Editing a nanobody against a YcxB family protein

The target was a YcxB family protein from the Bacillus subtilis group, possibly a single domain of it: MQIVYRKNERLKRKRTYTINPQGIQIKFKNSDTLFQWYKVTAVTEYKRLILMKTSSSQMILIPKRFFTFENELHSFRELVTTYGQAKKLKLQS

The starting nanobody binder, numbered sequentially along its chain, was: QVQLQESGGGLVQPGGSLRLSCAASGTISGLYGMGWYRQAPGKERELVASIGSRGITFYAESVEGRFTISRDNVKNTLYLQMNSLKPEDTAMYYCRDFGSGSWGQGTQVTVSS

The predicted pose of the binder on its target:
């Protein structure tokens, strides 16, 4: 199952988030980085944002307003639960 | 808690086929899926294919149409049928159980002309 999220305030400067079974791919300007799920060590869901940590100590912040439909947030939680690390997941239901 | 053992790797010519197997033992949840990953020298381990507990599959773009993942729930064995193999498929292949997060030791696949 593939979920694609876009932040599009200006066409030239938008971040593209591709979230699928491989992980989270973030495209911004000339940068294209894949954060694979098996390297994600913690996921914490706050009221308005989601914070993710990697094994290399990188932090990925995703505003929850980027999930346009509620089923997209549900699908994200299922991906994290299925492919991520269970011990450090703090998700809202 | 889950032990995974891969087999079926080897040396094959381009265009050839191999079938990988992954025998699972121990406490198997069945609520989550399993998958095949691969790691080529100097590269990060990547998901190749996965199959969920309800049989829904995912394939990496680079292998879609050539590889087929399947699961025998009676034998607790995961399979990867690899057809039309290419040199870029050369890698160590790992089985993963998503419920436990466990990995196997890997089986080497080498595609060389």
């Amino acid at each position: 199952m593939q979920i694609v999220y876009r932040k599009n305030e200006r066409l030239k400067r938008k971040r593209t988030y591709t979230i699928n079974p491989q992980g989270i791919q973030i495209k911004f300007k000339n940068s294209d980085t894949l954060f694979q799920w098996y390297k994600v060590t913690a996921v914490t869901e706050y009221k308005r944002l989601i914070l993710m940590k990697t094994s290399s100590s990188q932090m990925i912040l995703i505003p929850k307003r980027f999930f346009t439909f509620e089923n997209e947030l549900h699908s994200f939680r299922e991906l994290v639960t299925t492919y991520g690390q269970a011990k450090k997941l703090k998700l809202q239901s | 808690q889950v032990q995974l053992q891969e087999s079926g790797g080897g040396l094959v010519q381009p265009g050839g086929s191999l079938r990988l197997s992954c025998a699972a033992s121990g406490t198997i949840s069945g609520l989550y899926g399993m998958g095949w990953y691969r790691q080529a020298p100097g590269k990060e381990r990547e998901l190749v294919a996965s199959i969920g507990s309800r049989g829904i599959t995912f394939y990496a773009e680079s292998v879609e149409g050539r590889f087929t993942i399947s699961r025998d729930n009676v034998k607790n064995t995961l399979y990867l049928q690899m057809n039309s193999l290419k040199p870029e498929d050369t890698a160590m292949y790992y089985c993963r159980d998503f419920g436990s997060g466990s990995w196997g030791q890997g089986t080497q696949v080498t595609v060389s002309s």

All structures and binding changes here were predicted by computation, and none was confirmed by measurement.

The first step put arginine in place of Ser50 in the binder's CDR2. What this did to predicted binding was weaken it greatly. The serine had hydrogen-bonded to the target's Tyr83, whereas the variant could not be placed reliably on the target. A long, charged side chain probably did not fit there.

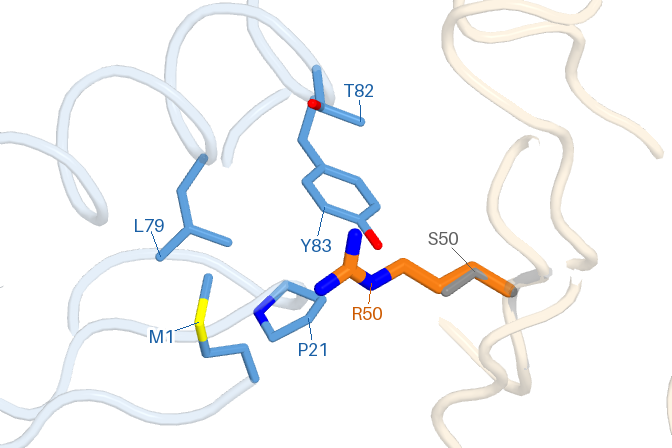
Arginine in place of Ser50, overlaid on the parent pose near target Pro21, Thr82 and Tyr83, with the old side chain gray, the new one orange and target residues blue. The close-ups each come from a single predicted structure, whose polar contacts are dashed; a bond that most other predictions lack is treated as absent in the text.

The second step tried leucine in place of Ser50. Computed binding strength was far lower than for the parent sequence, the best design so far. Again no dependable pose emerged. Leucine added bulk and removed the hydroxyl that had bonded to target Tyr83, and either could have mattered.

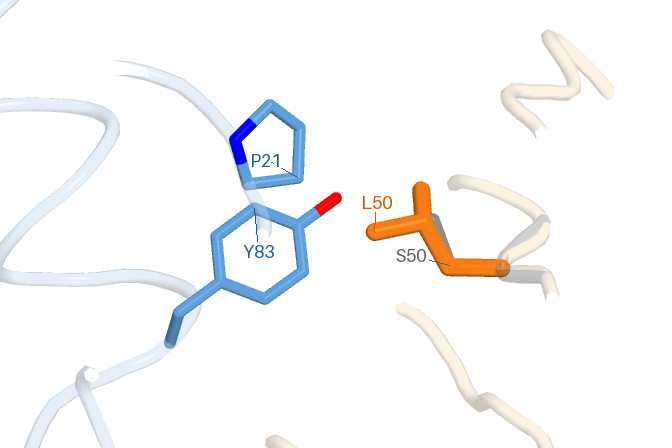
Leucine in place of Ser50, overlaid on the parent pose near target Pro21 and Tyr83.

Next came asparagine in place of Arg96 in CDR3. Next to the parent sequence, this variant was predicted to bind about equally well. Arginine's hydrogen bond to the backbone of target Tyr83 gave way to one from asparagine to target Gln85, while a few framework contacts dropped out. The positive charge seemed dispensable, but the edit was not kept.

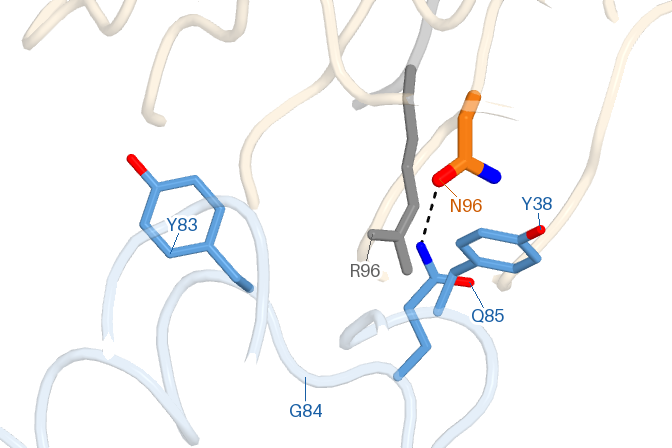
Asparagine in place of Arg96, with target Tyr83, Gly84 and Gln85.

The fourth step used valine in place of Ser50. On this prediction, binding became much weaker. The model found no convincing pose to replace the one with serine bonded to target Tyr83. Since valine is fairly small, the missing hydroxyl looked a likelier cause than bulk alone.

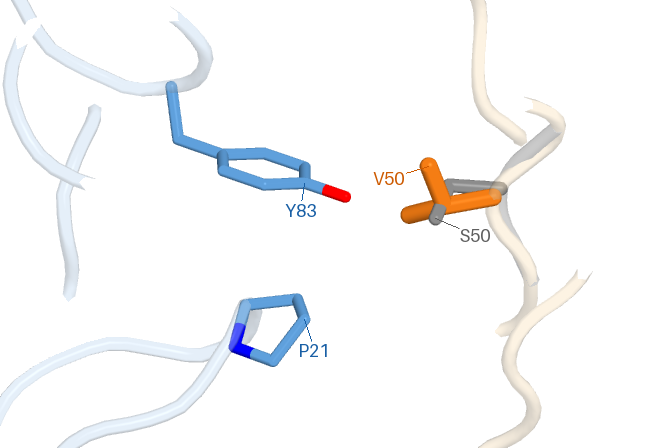
Valine in place of Ser50, overlaid on the parent pose near target Pro21 and Tyr83.

The fifth step placed glutamate in place of Phe58 in CDR2. For predicted binding, this was detrimental. The ring had rested against Pro21 and Gln22 in a target loop, and the variant's placement was uncertain. Aromatic rings stack well on proline, which a carboxylate would do poorly.

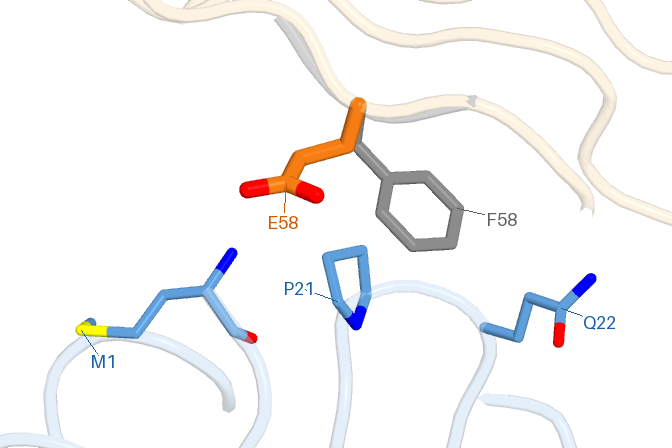
Glutamate in place of Phe58, overlaid on the parent pose near target Pro21 and Gln22.

The sixth step combined leucine in place of Phe58 with two CDR3 edits, tyrosine in place of Arg96 and leucine in place of Phe98. Following these edits, the binder was expected to hold the target far less tightly. They removed the rings lying against target Pro21 and Tyr83, along with the arginine bonded to that tyrosine's backbone. No reliable pose remained, and the blame could not be divided.

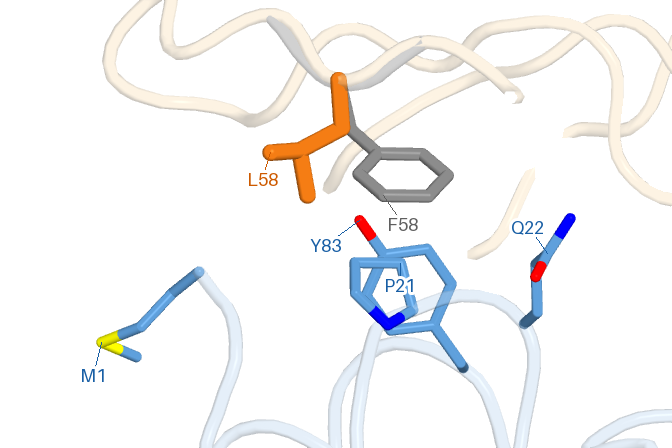
Leucine in place of Phe58, overlaid on the parent pose near target Pro21, Gln22 and Tyr83.

The seventh step tested valine in place of Phe98 alone. Its predicted effect was to weaken binding sharply. Phenylalanine had pressed against Tyr83 in a target helix, and the variant had no trustworthy pose. Valine was presumably too short to replace that contact between rings.

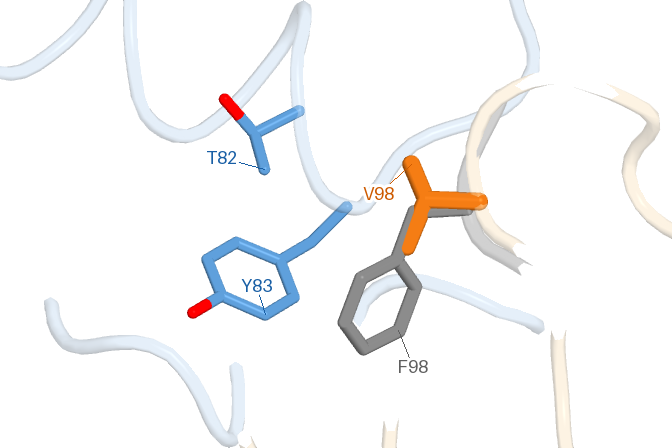
Valine in place of Phe98, overlaid on the parent pose near target Thr82 and Tyr83.

The eighth step introduced lysine in place of Tyr32 in CDR1. Modelled binding strength was higher than for the parent sequence. Tyrosine had only grazed target Thr81 and Thr82, while lysine lay against Thr82 and hydrogen-bonded to the Thr81 backbone. Exposed carbonyls near the end of a helix often welcome an amino group, which may explain the gain. Binder Arg96 also gained contact with target Gln85, though binder Glu44 lost its bond to target Gln36. This variant became the parent sequence.

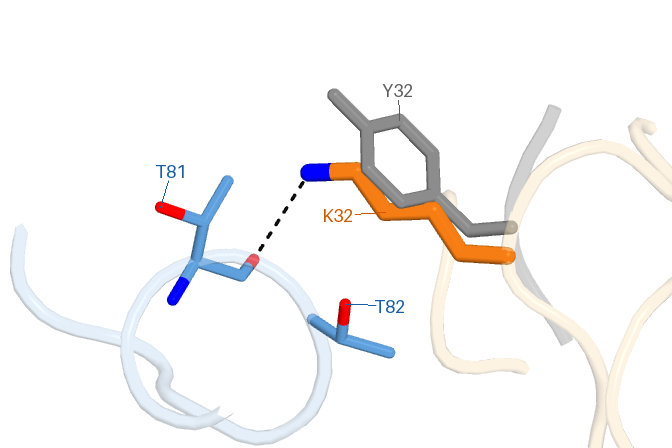
Lysine in place of Tyr32, with target Thr81 and Thr82.

The ninth step tried leucine in place of Phe58 by itself. Compared with the new parent sequence, it was predicted to bind worse. Phenylalanine had spanned target Asn20, Pro21 and Gln22, but leucine reached only Pro21, and binder Arg45 lost its backbone bond to target Tyr38. Being hydrophobic was apparently not enough.

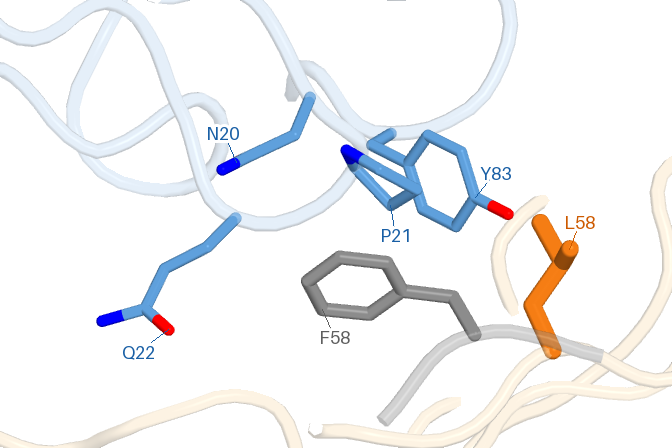
Leucine in place of Phe58, with target Asn20, Pro21 and Gln22.

The tenth step put threonine in place of Ser50. On this prediction, binding grew stronger. Serine had both touched and hydrogen-bonded to target Tyr83, and threonine kept only the packing, so the contacts did not readily explain the gain. Perhaps the added methyl improved the fit while the hydroxyl preserved a polarity that valine lacked. Thr50 joined Lys32 in the parent sequence.

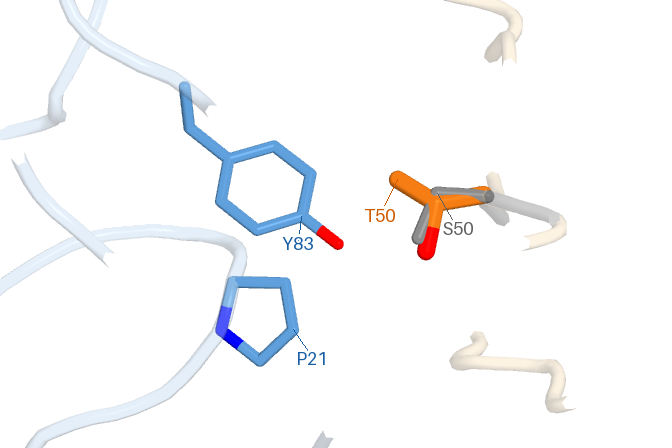
Threonine in place of Ser50, with target Pro21 and Tyr83.

The eleventh step repeated glutamate in place of Phe58 in this background. For computed binding, it was highly detrimental. Of the target's Asn20 to Gln22 loop, glutamate touched only Pro21. The binder's framework also lost contacts with target Tyr38 and Lys39, suggesting that the ring helped seat the whole nanobody.

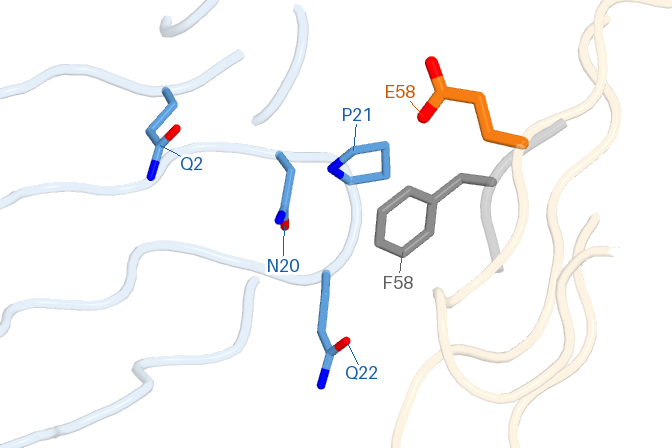
Glutamate in place of Phe58, with target Asn20, Pro21 and Gln22.

The twelfth step used isoleucine in place of Phe58. Following this edit, the binder was predicted to bind much less tightly. Contact with the target loop again shrank to Pro21, with the same framework losses. That an uncharged side chain behaved like glutamate pointed to the missing ring as the shared problem.

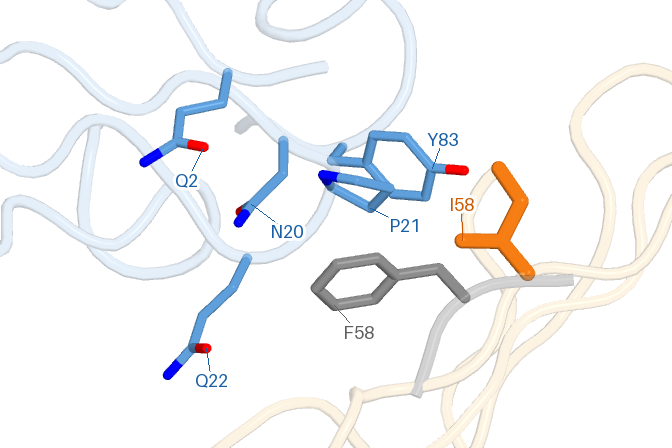
Isoleucine in place of Phe58, with target Asn20, Pro21 and Gln22.

The thirteenth step brought together methionine in place of Thr50, histidine in place of Phe58 and valine in place of Phe98. Together they weakened predicted binding greatly. The original residues had covered target Tyr83 and the Pro21 loop, and the variant could not be positioned with confidence. Valine had already been costly alone, so little could be concluded about methionine or histidine.

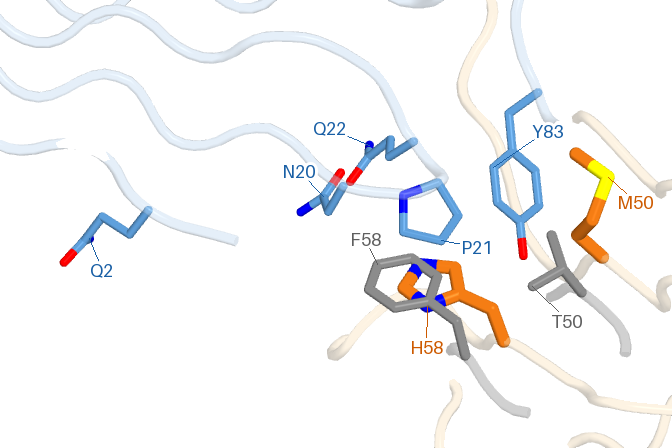
Histidine in place of Phe58 and methionine in place of Thr50, with target Pro21, Gln22 and Tyr83.

The fourteenth step put glycine in place of Phe58. Expected binding strength fell far below that of the parent sequence. With no side chain, the position made no lasting contact with the target loop. Binder Tyr37 also lost target Tyr38, and binder Leu47 lost its backbone bond to target Gln36.

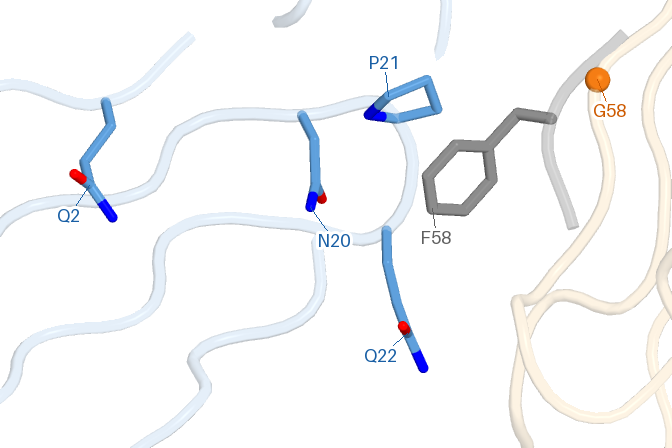
Glycine in place of Phe58, with target Asn20, Pro21 and Gln22.

The fifteenth step tried glutamine in place of Phe58. Beside the parent sequence, this variant bound far worse in the model. Glutamine merely brushed target Pro21, and the framework losses matched those with glycine. A flexible amide seemed a poor substitute for a broad, flat face.

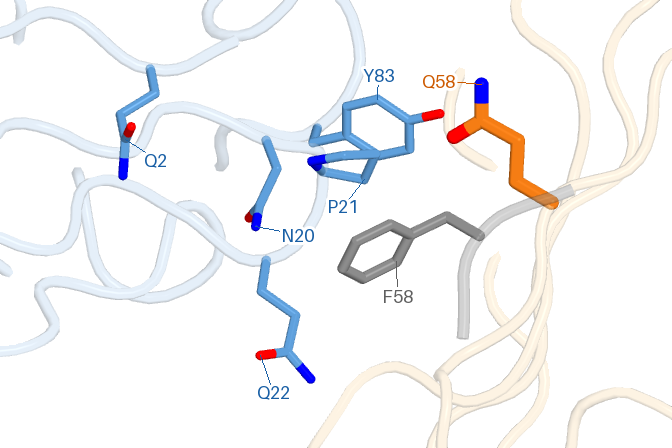
Glutamine in place of Phe58, with target Asn20, Pro21 and Gln22.

The sixteenth step introduced histidine in place of Gly101 in CDR3. On this prediction, binding was about the same. Glycine had scarcely reached target Gln85, and histidine added a hydrogen bond to the backbone of target Gly84. There was evidently room for a ring, but the bond brought no clear gain and the edit was not kept.

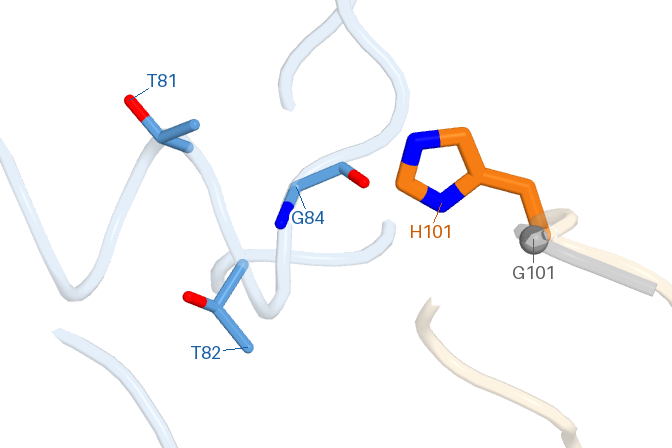
Histidine in place of Gly101, with target Thr81, Thr82 and Gly84.

The seventeenth step combined leucine in place of Lys32, serine in place of Thr50 and leucine in place of Phe58. For predicted binding, the set was very detrimental. Leu32 only skimmed target Thr81 and Thr82, Leu58 held only Pro21 of its loop, and several framework contacts disappeared, although Ser50 regained its bond to target Tyr83. The loss probably had several sources, since earlier single edits had favored both Thr50 and Phe58.

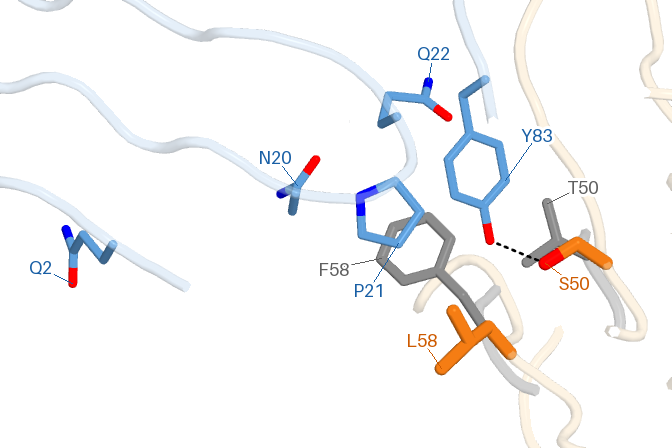
Leucine in place of Phe58 and serine in place of Thr50, with target Pro21, Gln22 and Tyr83.

The eighteenth step isolated leucine in place of Phe98. Following this edit, the binder was expected to bind far less tightly. Leucine still lay against target Tyr83, as phenylalanine had, but binder Arg96 lost a bond to the backbone of target Gly84. Those small changes hardly explained so large a drop, though together with valine the result suggested a need for the aromatic ring.

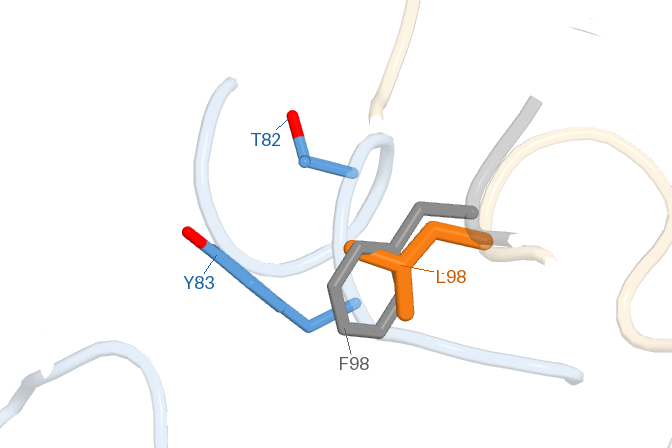
Leucine in place of Phe98, with target Thr82 and Tyr83.

The nineteenth step combined lysine in place of Leu31 in CDR1 with leucine in place of Arg96 and tyrosine in place of Gly101 in CDR3. What these edits did to predicted binding was strengthen it. Position 31 had no persistent target contact before or after, and Leu96 gave up arginine's contacts with target Tyr83, Gly84 and Gln85. Tyr101, unlike glycine, nestled against all of those and target Tyr38, and hydrogen-bonded to the Tyr83 backbone. It plausibly took over arginine's role, but no variant isolated its contribution. All three edits were kept.

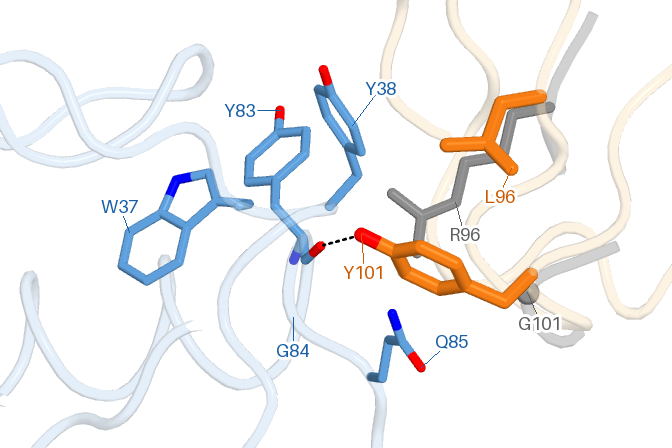
Tyrosine in place of Gly101 and leucine in place of Arg96, with target Tyr38, Tyr83, Gly84 and Gln85.

That variant was the best overall, carrying Lys31, Lys32, Thr50, Leu96 and Tyr101. It had a confidently modelled interface and was predicted to bind far better than the starting nanobody.

Its sequence was: QVQLQESGGGLVQPGGSLRLSCAASGTISGKKGMGWYRQAPGKERELVATIGSRGITFYAESVEGRFTISRDNVKNTLYLQMNSLKPEDTAMYYCLDFGSYSWGQGTQVTVSS

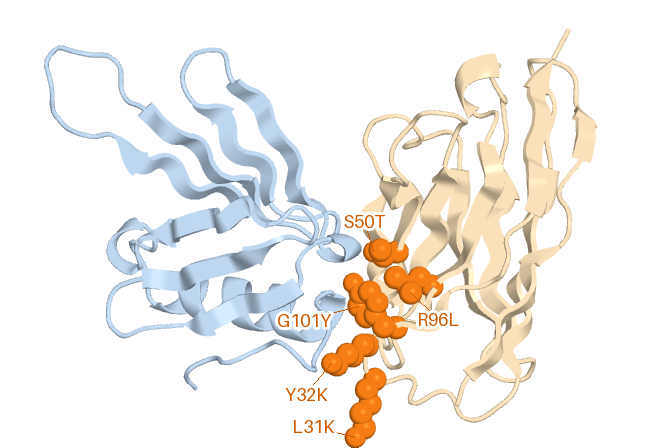
The final complex, with the target pale blue, the binder pale orange and side chains that differ from the start as orange spheres.

The predictions favored a binder that surrounded target Tyr83, with phenylalanine at 98 and a small hydroxyl-bearing residue at 50, preferably threonine. They also favored phenylalanine at 58 across the target's Asn20 to Gln22 loop, and lysine at 32 beside target Thr81 and Thr82. Tyrosine at 101 was favored as part of a combination, and arginine at 96 was replaceable.

The unedited framework supplied the rest of the modelled interface. Binder Tyr37, Arg45 and Trp103 lay against target Tyr38, Glu44 formed a salt bridge with target Lys39, and Arg45 and Leu47 made backbone bonds to target Gln36. The edits to avoid, on these predictions, were nonaromatic replacements at 58 or 98 and bulky or purely hydrophobic side chains at 50.